# A minibinder against a Streptomyces anti-sigma factor antagonist

The target was an anti-sigma factor antagonist from Streptomyces.

Target sequence: MTSLFHLCTACPHTHVSRDVRDGLTVVRIRGEVDIATAPEIQARLDEATRPTVPRVLIDLTDVDFMDCSGLRLLVRAERRVRERSGELRLLFHQPAIHKLLRAGGLAARFRTAAPPLERSP

Starting binder sequence: GPPYTREERRVQRRQMGLAFERLEQLLEENAGRLSEEEMADLVEEIYDEAYADIRRLIRELRRQQ

Predicted starting complex, target first:
């Protein structure tokens, strides 16, 4: 047994933060999104999508790993927002996340946020 | 409950990888025939199946220890 190595596979980690700016709720997810971390992430997304007419941005740019658990969480959040006539956008850059959304036949379902642009004007 | 072991985490990742492959296969087999809501329901169904398999496999691993 490799006692000195704490591999992420044995100790799942995630960090979820929420920030509200001008009625936009930004939920930032960092680390791994899988079955072990999904319960905490779901709770935070449920909180973010609970208001009437929620406006939510899910920031996935610091996600290191996502599987079908993540796809399920995103679908759940989108359904909740749609039911409340809100808006949900995803921010990500990872080709693996795009592939996951396509594999679920759901790429068109999610509106994406533009990456930060240069600071003109 | 107790933290997941390295072997249990491997089971989780493997089973979710199989679920992903199944979704890809179903998308290809049903190209254009399923609505977005039907695909979302399929994601839930495949996730639930993988979750049940993971629970069973981890229970078996823990019983052997």
């Amino acid at each position: 047994m490799t006692s000195l190595f704490h591999l992420c596979t044995a100790c799942p980690h995630t960090h979820v933060s929420r920030d509200v700016r001008d009625g936009l709720t930004v939920v930032r997810i960092r680390g791994e999104v899988d079955i072990a971390t999904a319960p905490e992430i779901q709770a935070r997304l449920d909180e973010a999508t609970r208001p009437t007419v929620p406006r939510v941005l899910i920031d996935l740019t610091d996600v290191d790993f996502m599987d079908c658990s993540g796809l399920r969480l995103l679908v759940r959040a989108e359904r909740r927002v749609r039911e409340r006539s809100g808006e949900l956008r995803l921010l990500f850059h990872q080709p693996a996340i795009h592939k996951l959304l396509r594999a679920g036949g759901l790429a068109a379902r999610f509106r994406t946020a533009a990456p930060p642009l240069e600071r003109s004007p | 409950g107790p933290p997941y072991t390295r072997e249990e985490r491997r089971v989780q990742r493997r089973q979710m990888g199989l679920a992903f492959e199944r979704l890809e296969q179903l998308l290809e087999e049903n190209a254009g025939r399923l609505s977005e809501e039907e695909m979302a329901d399929l994601v839930e169904e495949i996730y639930d199946e993988a979750y049940a398999d993971i629970r069973r496999l981890i229970r078996e691993l823990r019983r052997q220890q």

All structures and binding effects described here were computed, and none was measured.

## Design 1

With the binder edits Gln12 to Asp, Phe20 to Tyr, Leu27 to Ala and Glu37 to Met, we expected binding to be far weaker than the starting design's. No reliable complex emerged. Phe20 had rested against target Cys68, Lys99, Leu100 and Ala103, a mostly nonpolar patch that may not suit a hydroxyl. However, the other edits also altered contacts, including Glu37's salt bridges to target Arg79 and Arg109, so no single cause could be assigned.

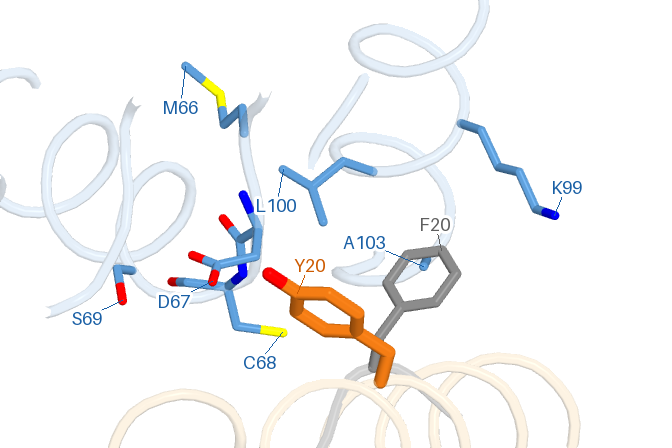
Phe20 to Tyr on the earlier pose, near target Cys68, Lys99, Leu100 and Ala103, with the old side chain gray, the new one orange and target residues blue. The close-ups each come from a single predicted structure, whose polar contacts are dashed; some don't hold up in repeat predictions, and the text doesn't count them.

## Design 2

Put simply, Tyr4 to Glu, Leu27 to Phe, Glu37 to Tyr and Tyr51 to Ser were predicted to make the binder stick much less tightly than the starting design. Binder position 4 left target Ala36, position 27 kept Gly105 but lost Ala103, and Ser51 only grazed Ile35. Uncharged Tyr37 could not replace glutamate's salt bridges. These losses probably added up.

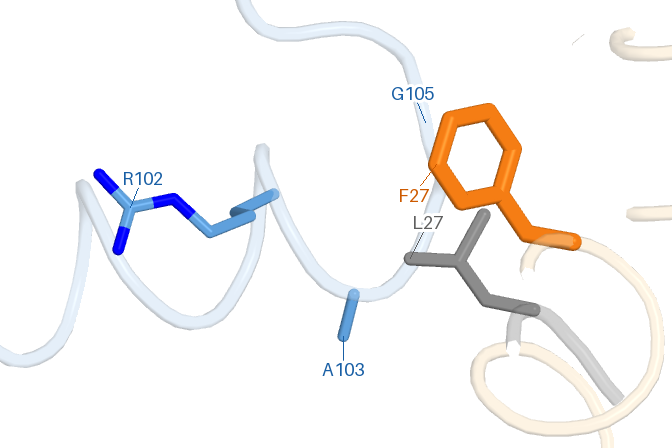
Leu27 to Phe, beside target Arg102, Ala103 and Gly105.

## Design 3

Given Gln12 to Ile, Phe20 to Val, Glu21 to Arg and Tyr51 to Lys, the binder was predicted to bind better than the starting design. In the binder's first helix, Ile12 offered target Ile35 a fully nonpolar partner, while Val20 kept Cys68 and Leu100 but released Lys99 and Ala103. Lys51 still met Ile35, and position 21 remained without a stable contact.

Binder Ala19 and Tyr47 now reached target Cys68, suggesting that the smaller valine allowed a closer fit, although no edit was tested separately. All four were carried forward in the best design so far.

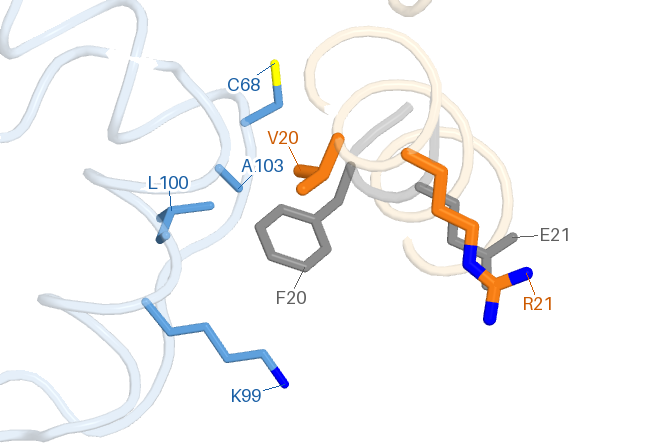
Phe20 to Val and Glu21 to Arg, with target Cys68, Lys99, Leu100 and Ala103.

## Design 4

Together, Tyr4 to Phe, Leu27 to Ile, Ala40 to Val and Asp41 to Gln appeared detrimental to predicted binding. Binder Phe4 added a contact with target Phe5, Val40 added Val75, and position 27 moved from Gly105 to Gly104. Neutral Gln41, however, gave up the salt bridge to target Arg79, and binder Glu37 lost its bridge to Arg109. The polar losses may have outweighed the extra packing.

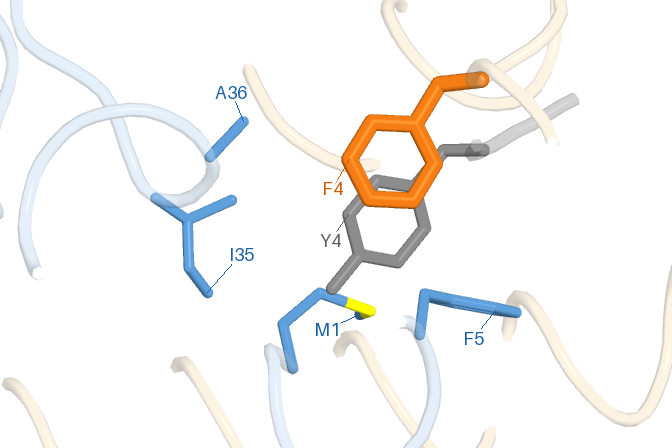
Tyr4 to Phe, near target Met1, Phe5, Ile35 and Ala36.

## Design 5

The Val43 to Glu variant's modelled grip was far looser than that of the best design so far. Val43, in the binder's second helix, had nestled against target Leu71, Arg72 and Val75, whereas the variant could not be placed with confidence. Burying a carboxylate among nonpolar groups was probably too costly, even with an arginine nearby.

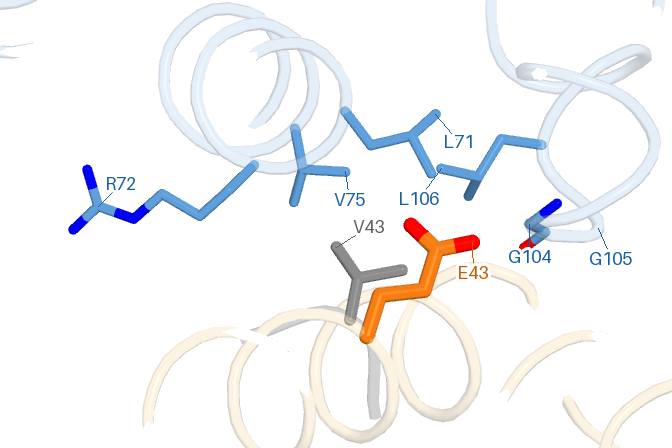
Val43 to Glu on the earlier pose, with target Leu71, Arg72, Val75 and Gly104 to Leu106.

## Design 6

For the Ile54 to Thr variant, we expected binding on par with the best design so far. Binder Ile54 had leaned on target Ile35, which the smaller, more polar threonine only brushed. That contact seemed dispensable, perhaps because binder Ile12 and Lys51 also covered Ile35. The edit was not kept.

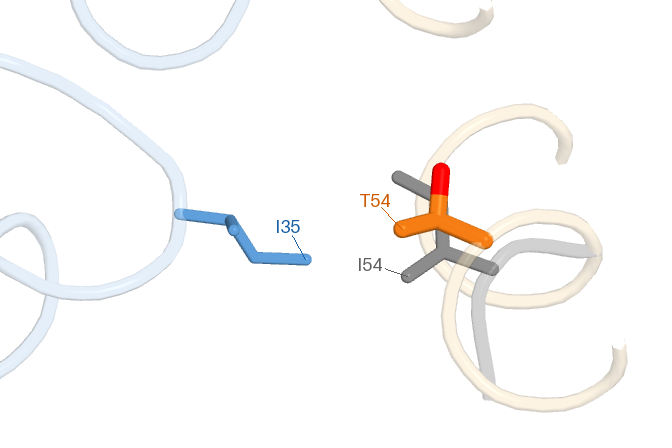
Ile54 to Thr, beside target Ile35.

## Design 7

In short, Gly17 to Lys made the binder stick more tightly in the prediction. Neither residue made a stable contact with the target, so the effect was presumably indirect. Lysine favors a helix more than flexible glycine does and may have steadied the first helix. Nearby, binder Met16 gained target Cys68 and Leu23 gained Ala103, although links to Gly105 and Arg109 were lost. With Lys17 added, this became the best design so far.

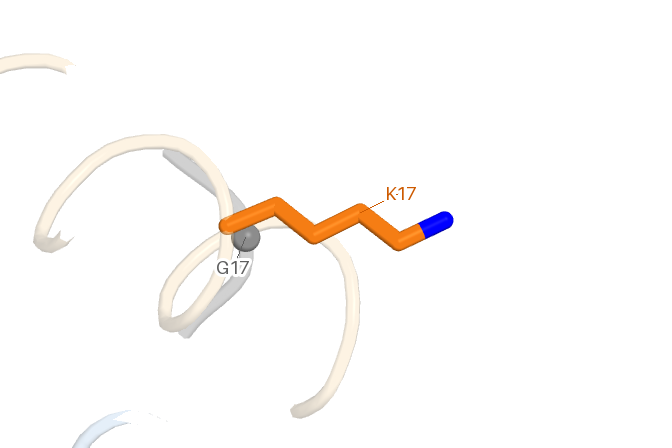
Gly17 to Lys, with no target residue close enough to be drawn.

## Design 8

Given Ala19 to Ser, the binder was expected to bind far worse than the best design so far. Serine still touched target Cys68, but binder Val20 lost that residue and Leu23 lost Ala103. A hydroxyl may be poorly tolerated in this snug, nonpolar spot, and serine's lower helix propensity could have added to the cost.

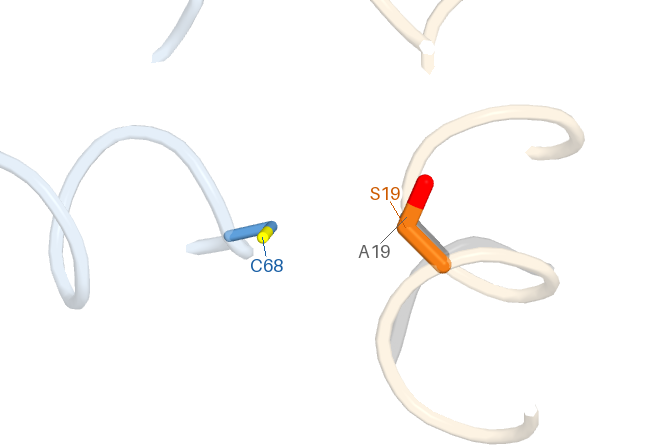
Ala19 to Ser, against target Cys68.

## Design 9

The combination of Tyr4 to Phe, Arg13 to Gln, Val20 to Phe and Tyr47 to Met appeared highly detrimental to computed binding. No dependable pose was found. The edits removed the charge that paired binder Arg13 with target Glu32 and the Tyr47 hydroxyl that hydrogen-bonded to target Ser69, while restoring bulk beside Cys68. Their separate effects were unresolved.

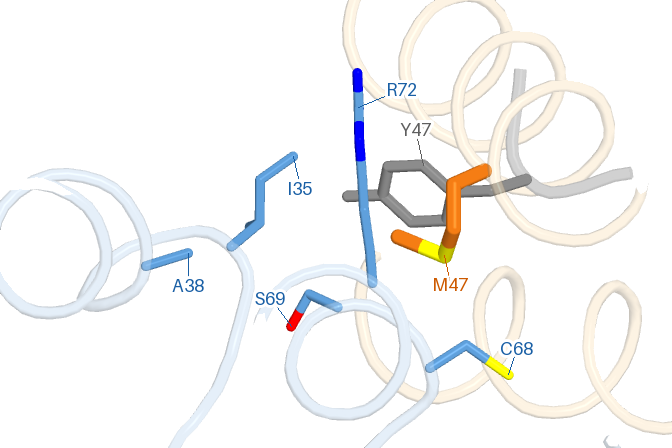
Tyr47 to Met, with target Ile35, Ala38, Cys68, Ser69 and Arg72.

## Design 10

The Glu36 to Ala variant's predicted grip was about as tight as before. Binder Glu36 had formed a salt bridge with target Arg82 but also lay close to the like-charged Glu78. Alanine gave up both the attraction and the repulsion, which may have roughly cancelled. The best design so far retained Glu36.

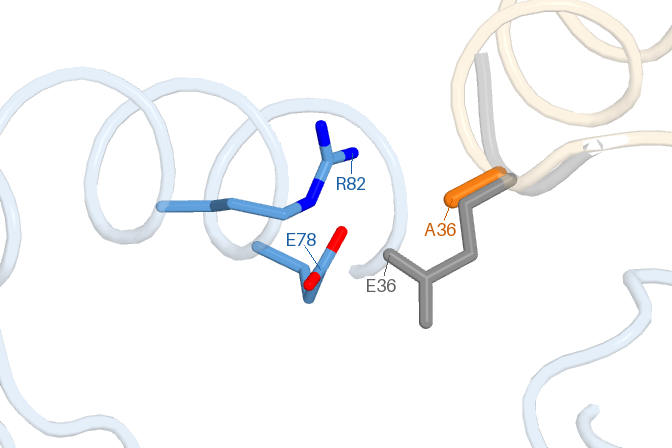
Glu36 to Ala, near target Glu78 and Arg82.

## Design 11

For the Tyr47 to Ala variant, we expected weaker binding than for the best design so far. The binder's tyrosine had lain against target Cys68, Ser69 and Arg72 and hydrogen-bonded to Ser69, whereas alanine reached only Arg72. Binder Met16, Val20 and Leu23 also lost contacts, suggesting that the ring helped to seat both helices.

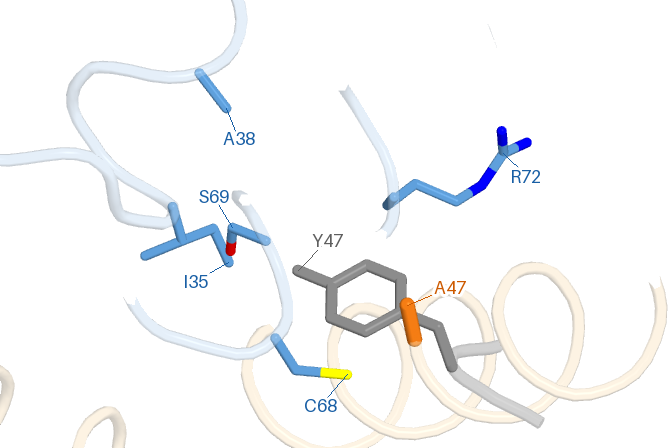
Tyr47 to Ala, with target Ile35, Ala38, Cys68, Ser69 and Arg72.

## Design 12

Glu37 to Asp, Val43 to Ile, Glu44 to Ile and Tyr47 to Ala were predicted to make the binder stick less tightly. Binder Asp37 preserved the salt bridges to target Arg79 and Arg82, and Ile43 spread across Leu71, Val75, Gly104 and Leu106. Ile44, however, could not form a salt bridge with target Arg72, and Ala47 again lost Cys68 and Ser69. The added nonpolar packing did not rescue a design lacking the tyrosine.

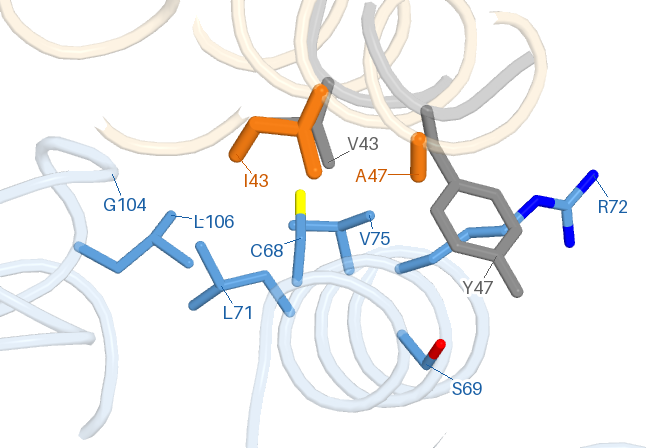
Val43 to Ile and Tyr47 to Ala, with target residues including Ser69, Leu71, Arg72, Val75 and Leu106.

## Design 13

With Leu23 replaced by Thr, the binder was predicted to bind much worse. Binder Leu23 had pressed against target Ala103, but threonine scarcely reached Ala103 or Gly104, and binder Met39 lost Gly104 as well. Such small target residues probably need a longer nonpolar partner to fill the space over them.

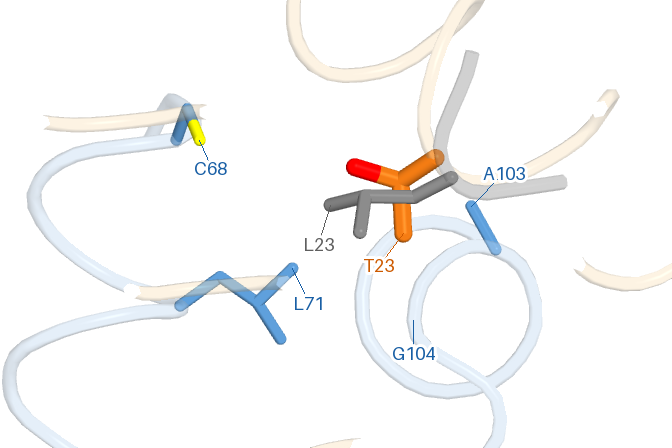
Leu23 to Thr, near target Cys68, Leu71, Ala103 and Gly104.

## Design 14

Arg13 to Trp appeared strongly detrimental to modelled binding. The binder's arginine had formed a salt bridge with target Glu32 while lying against Phe65. Tryptophan held neither, the pose shifted, and distant contacts with target Ala103 and Arg82 disappeared. The long, positive side chain seemed to anchor this end of the interface in a way that aromatic bulk could not.

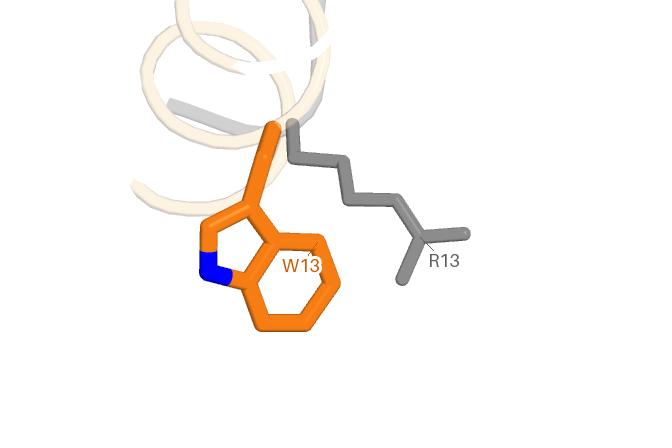
Arg13 to Trp, with the old binder laid onto the new pose and no target residue close enough to be drawn.

## Design 15

With Arg13 to Glu, Ala19 to Val, Leu27 to Ile and Met39 to Pro, the predicted grip was looser than that of the best design so far. Binder Glu13 lost target Glu32 and Phe65, consistent with a need for positive charge. Val19 kept target Cys68, Ile27 met Gly104 and Gly105, and position 39 moved from Gly104 to Gly105. Proline may also have strained the second helix. The contacts did not explain why the decline was milder than with Trp13 alone.

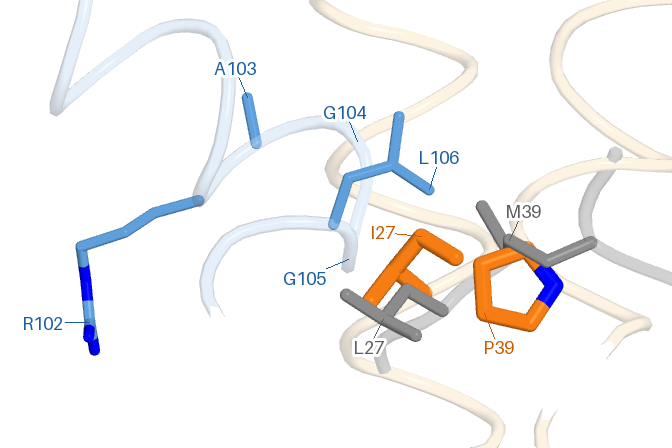
Met39 to Pro and Leu27 to Ile, beside target Arg102 to Leu106.

## Design 16

For the Gly1 to Ser variant, we expected binding comparable to that of the best design so far. This position lay in the loop at the binder's N-terminus, and neither residue engaged the target consistently. The edit was not carried forward.

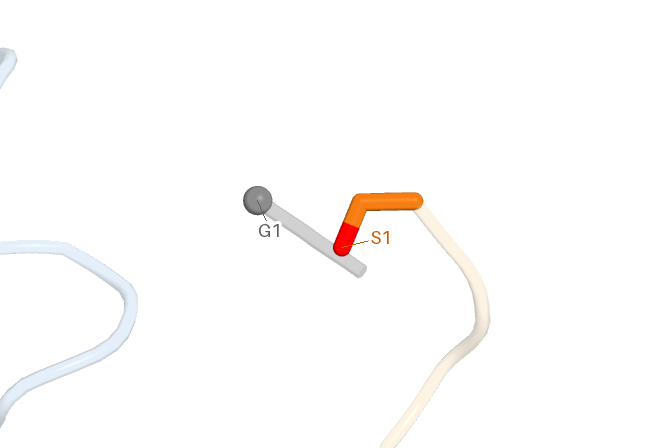
Gly1 to Ser, with the old binder laid onto the new pose and no target residue close enough to be drawn.

## Design 17

Put simply, Met16 to Thr made the binder stick far less tightly in the calculation. Binder Met16 had spanned target Ile35, Asp67 and Cys68, and without it no convincing complex formed. Short, branched threonine probably could not bridge these residues as the long, flexible methionine had, and it is also less suited to a helix.

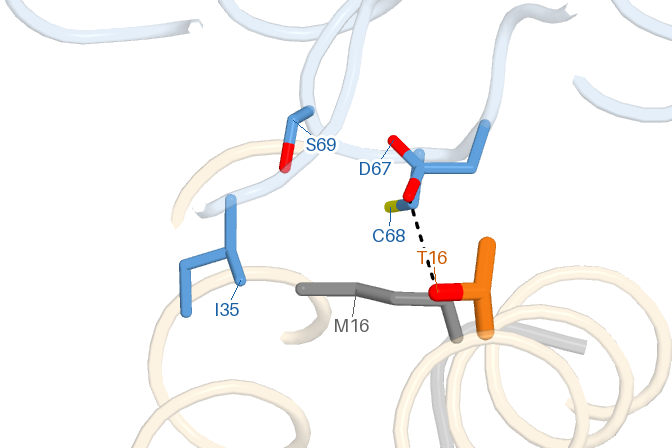
Met16 to Thr, near target Ile35, Asp67, Cys68 and Ser69.

## Design 18

Given Ile12 to Arg, Leu23 to Met, Glu24 to Leu and Glu44 to Gly, the binder was expected to bind far worse. Its position on the target became uncertain. The edits put a charge beside target Ile35, changed the side chains facing Ala103, and replaced the salt bridge to Arg72 with a helix-weakening glycine. Any of these could have contributed.

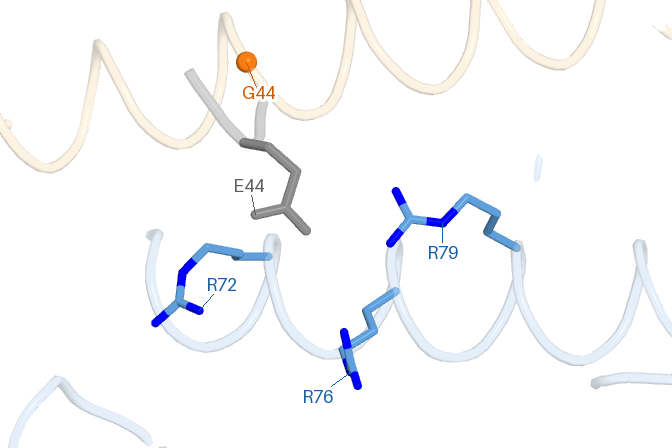
Glu44 to Gly, near target Arg72, Arg76 and Arg79.

## The final design

Design 7 was the best overall, with a confidently modelled interface and predicted binding far stronger than the starting design's. It carried Gln12 to Ile, Gly17 to Lys, Phe20 to Val, Glu21 to Arg and Tyr51 to Lys.

Final binder sequence: GPPYTREERRVIRRQMKLAVRRLEQLLEENAGRLSEEEMADLVEEIYDEAKADIRRLIRELRRQQ

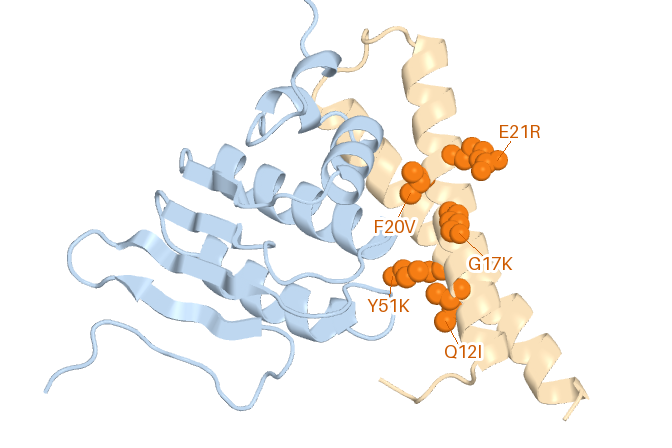
The final complex, with the target pale blue, the binder pale orange and side chains that differ from the start shown as orange spheres.

## What the target wants from a binder

The predictions favored a close nonpolar fit over target Ile35, Cys68, Val75, Leu100 and Ala103. On the binder, this meant a long, flexible Met16, a small nonpolar Ala19, a Leu23 able to reach Ala103, a hydrophobic Val43, and Tyr47 with both its ring and its hydrogen bond to target Ser69. Ile12 and Val20 suited the same surface, although they were favored only as part of a group.

Around this core, the predictions favored complementary charge: binder Arg13 against target Glu32 and, on evidence from combined edits only, acidic residues at binder positions 37, 41 and 44 against target Arg72, Arg79 and Arg82. Lysine was preferred to glycine at position 17, plausibly for helix stability, while positions 1, 36 and 54 tolerated the substitutions tried. The changes to avoid were a charge at position 43, short polar residues at 16, 19 or 23, and the loss of Arg13 or Tyr47.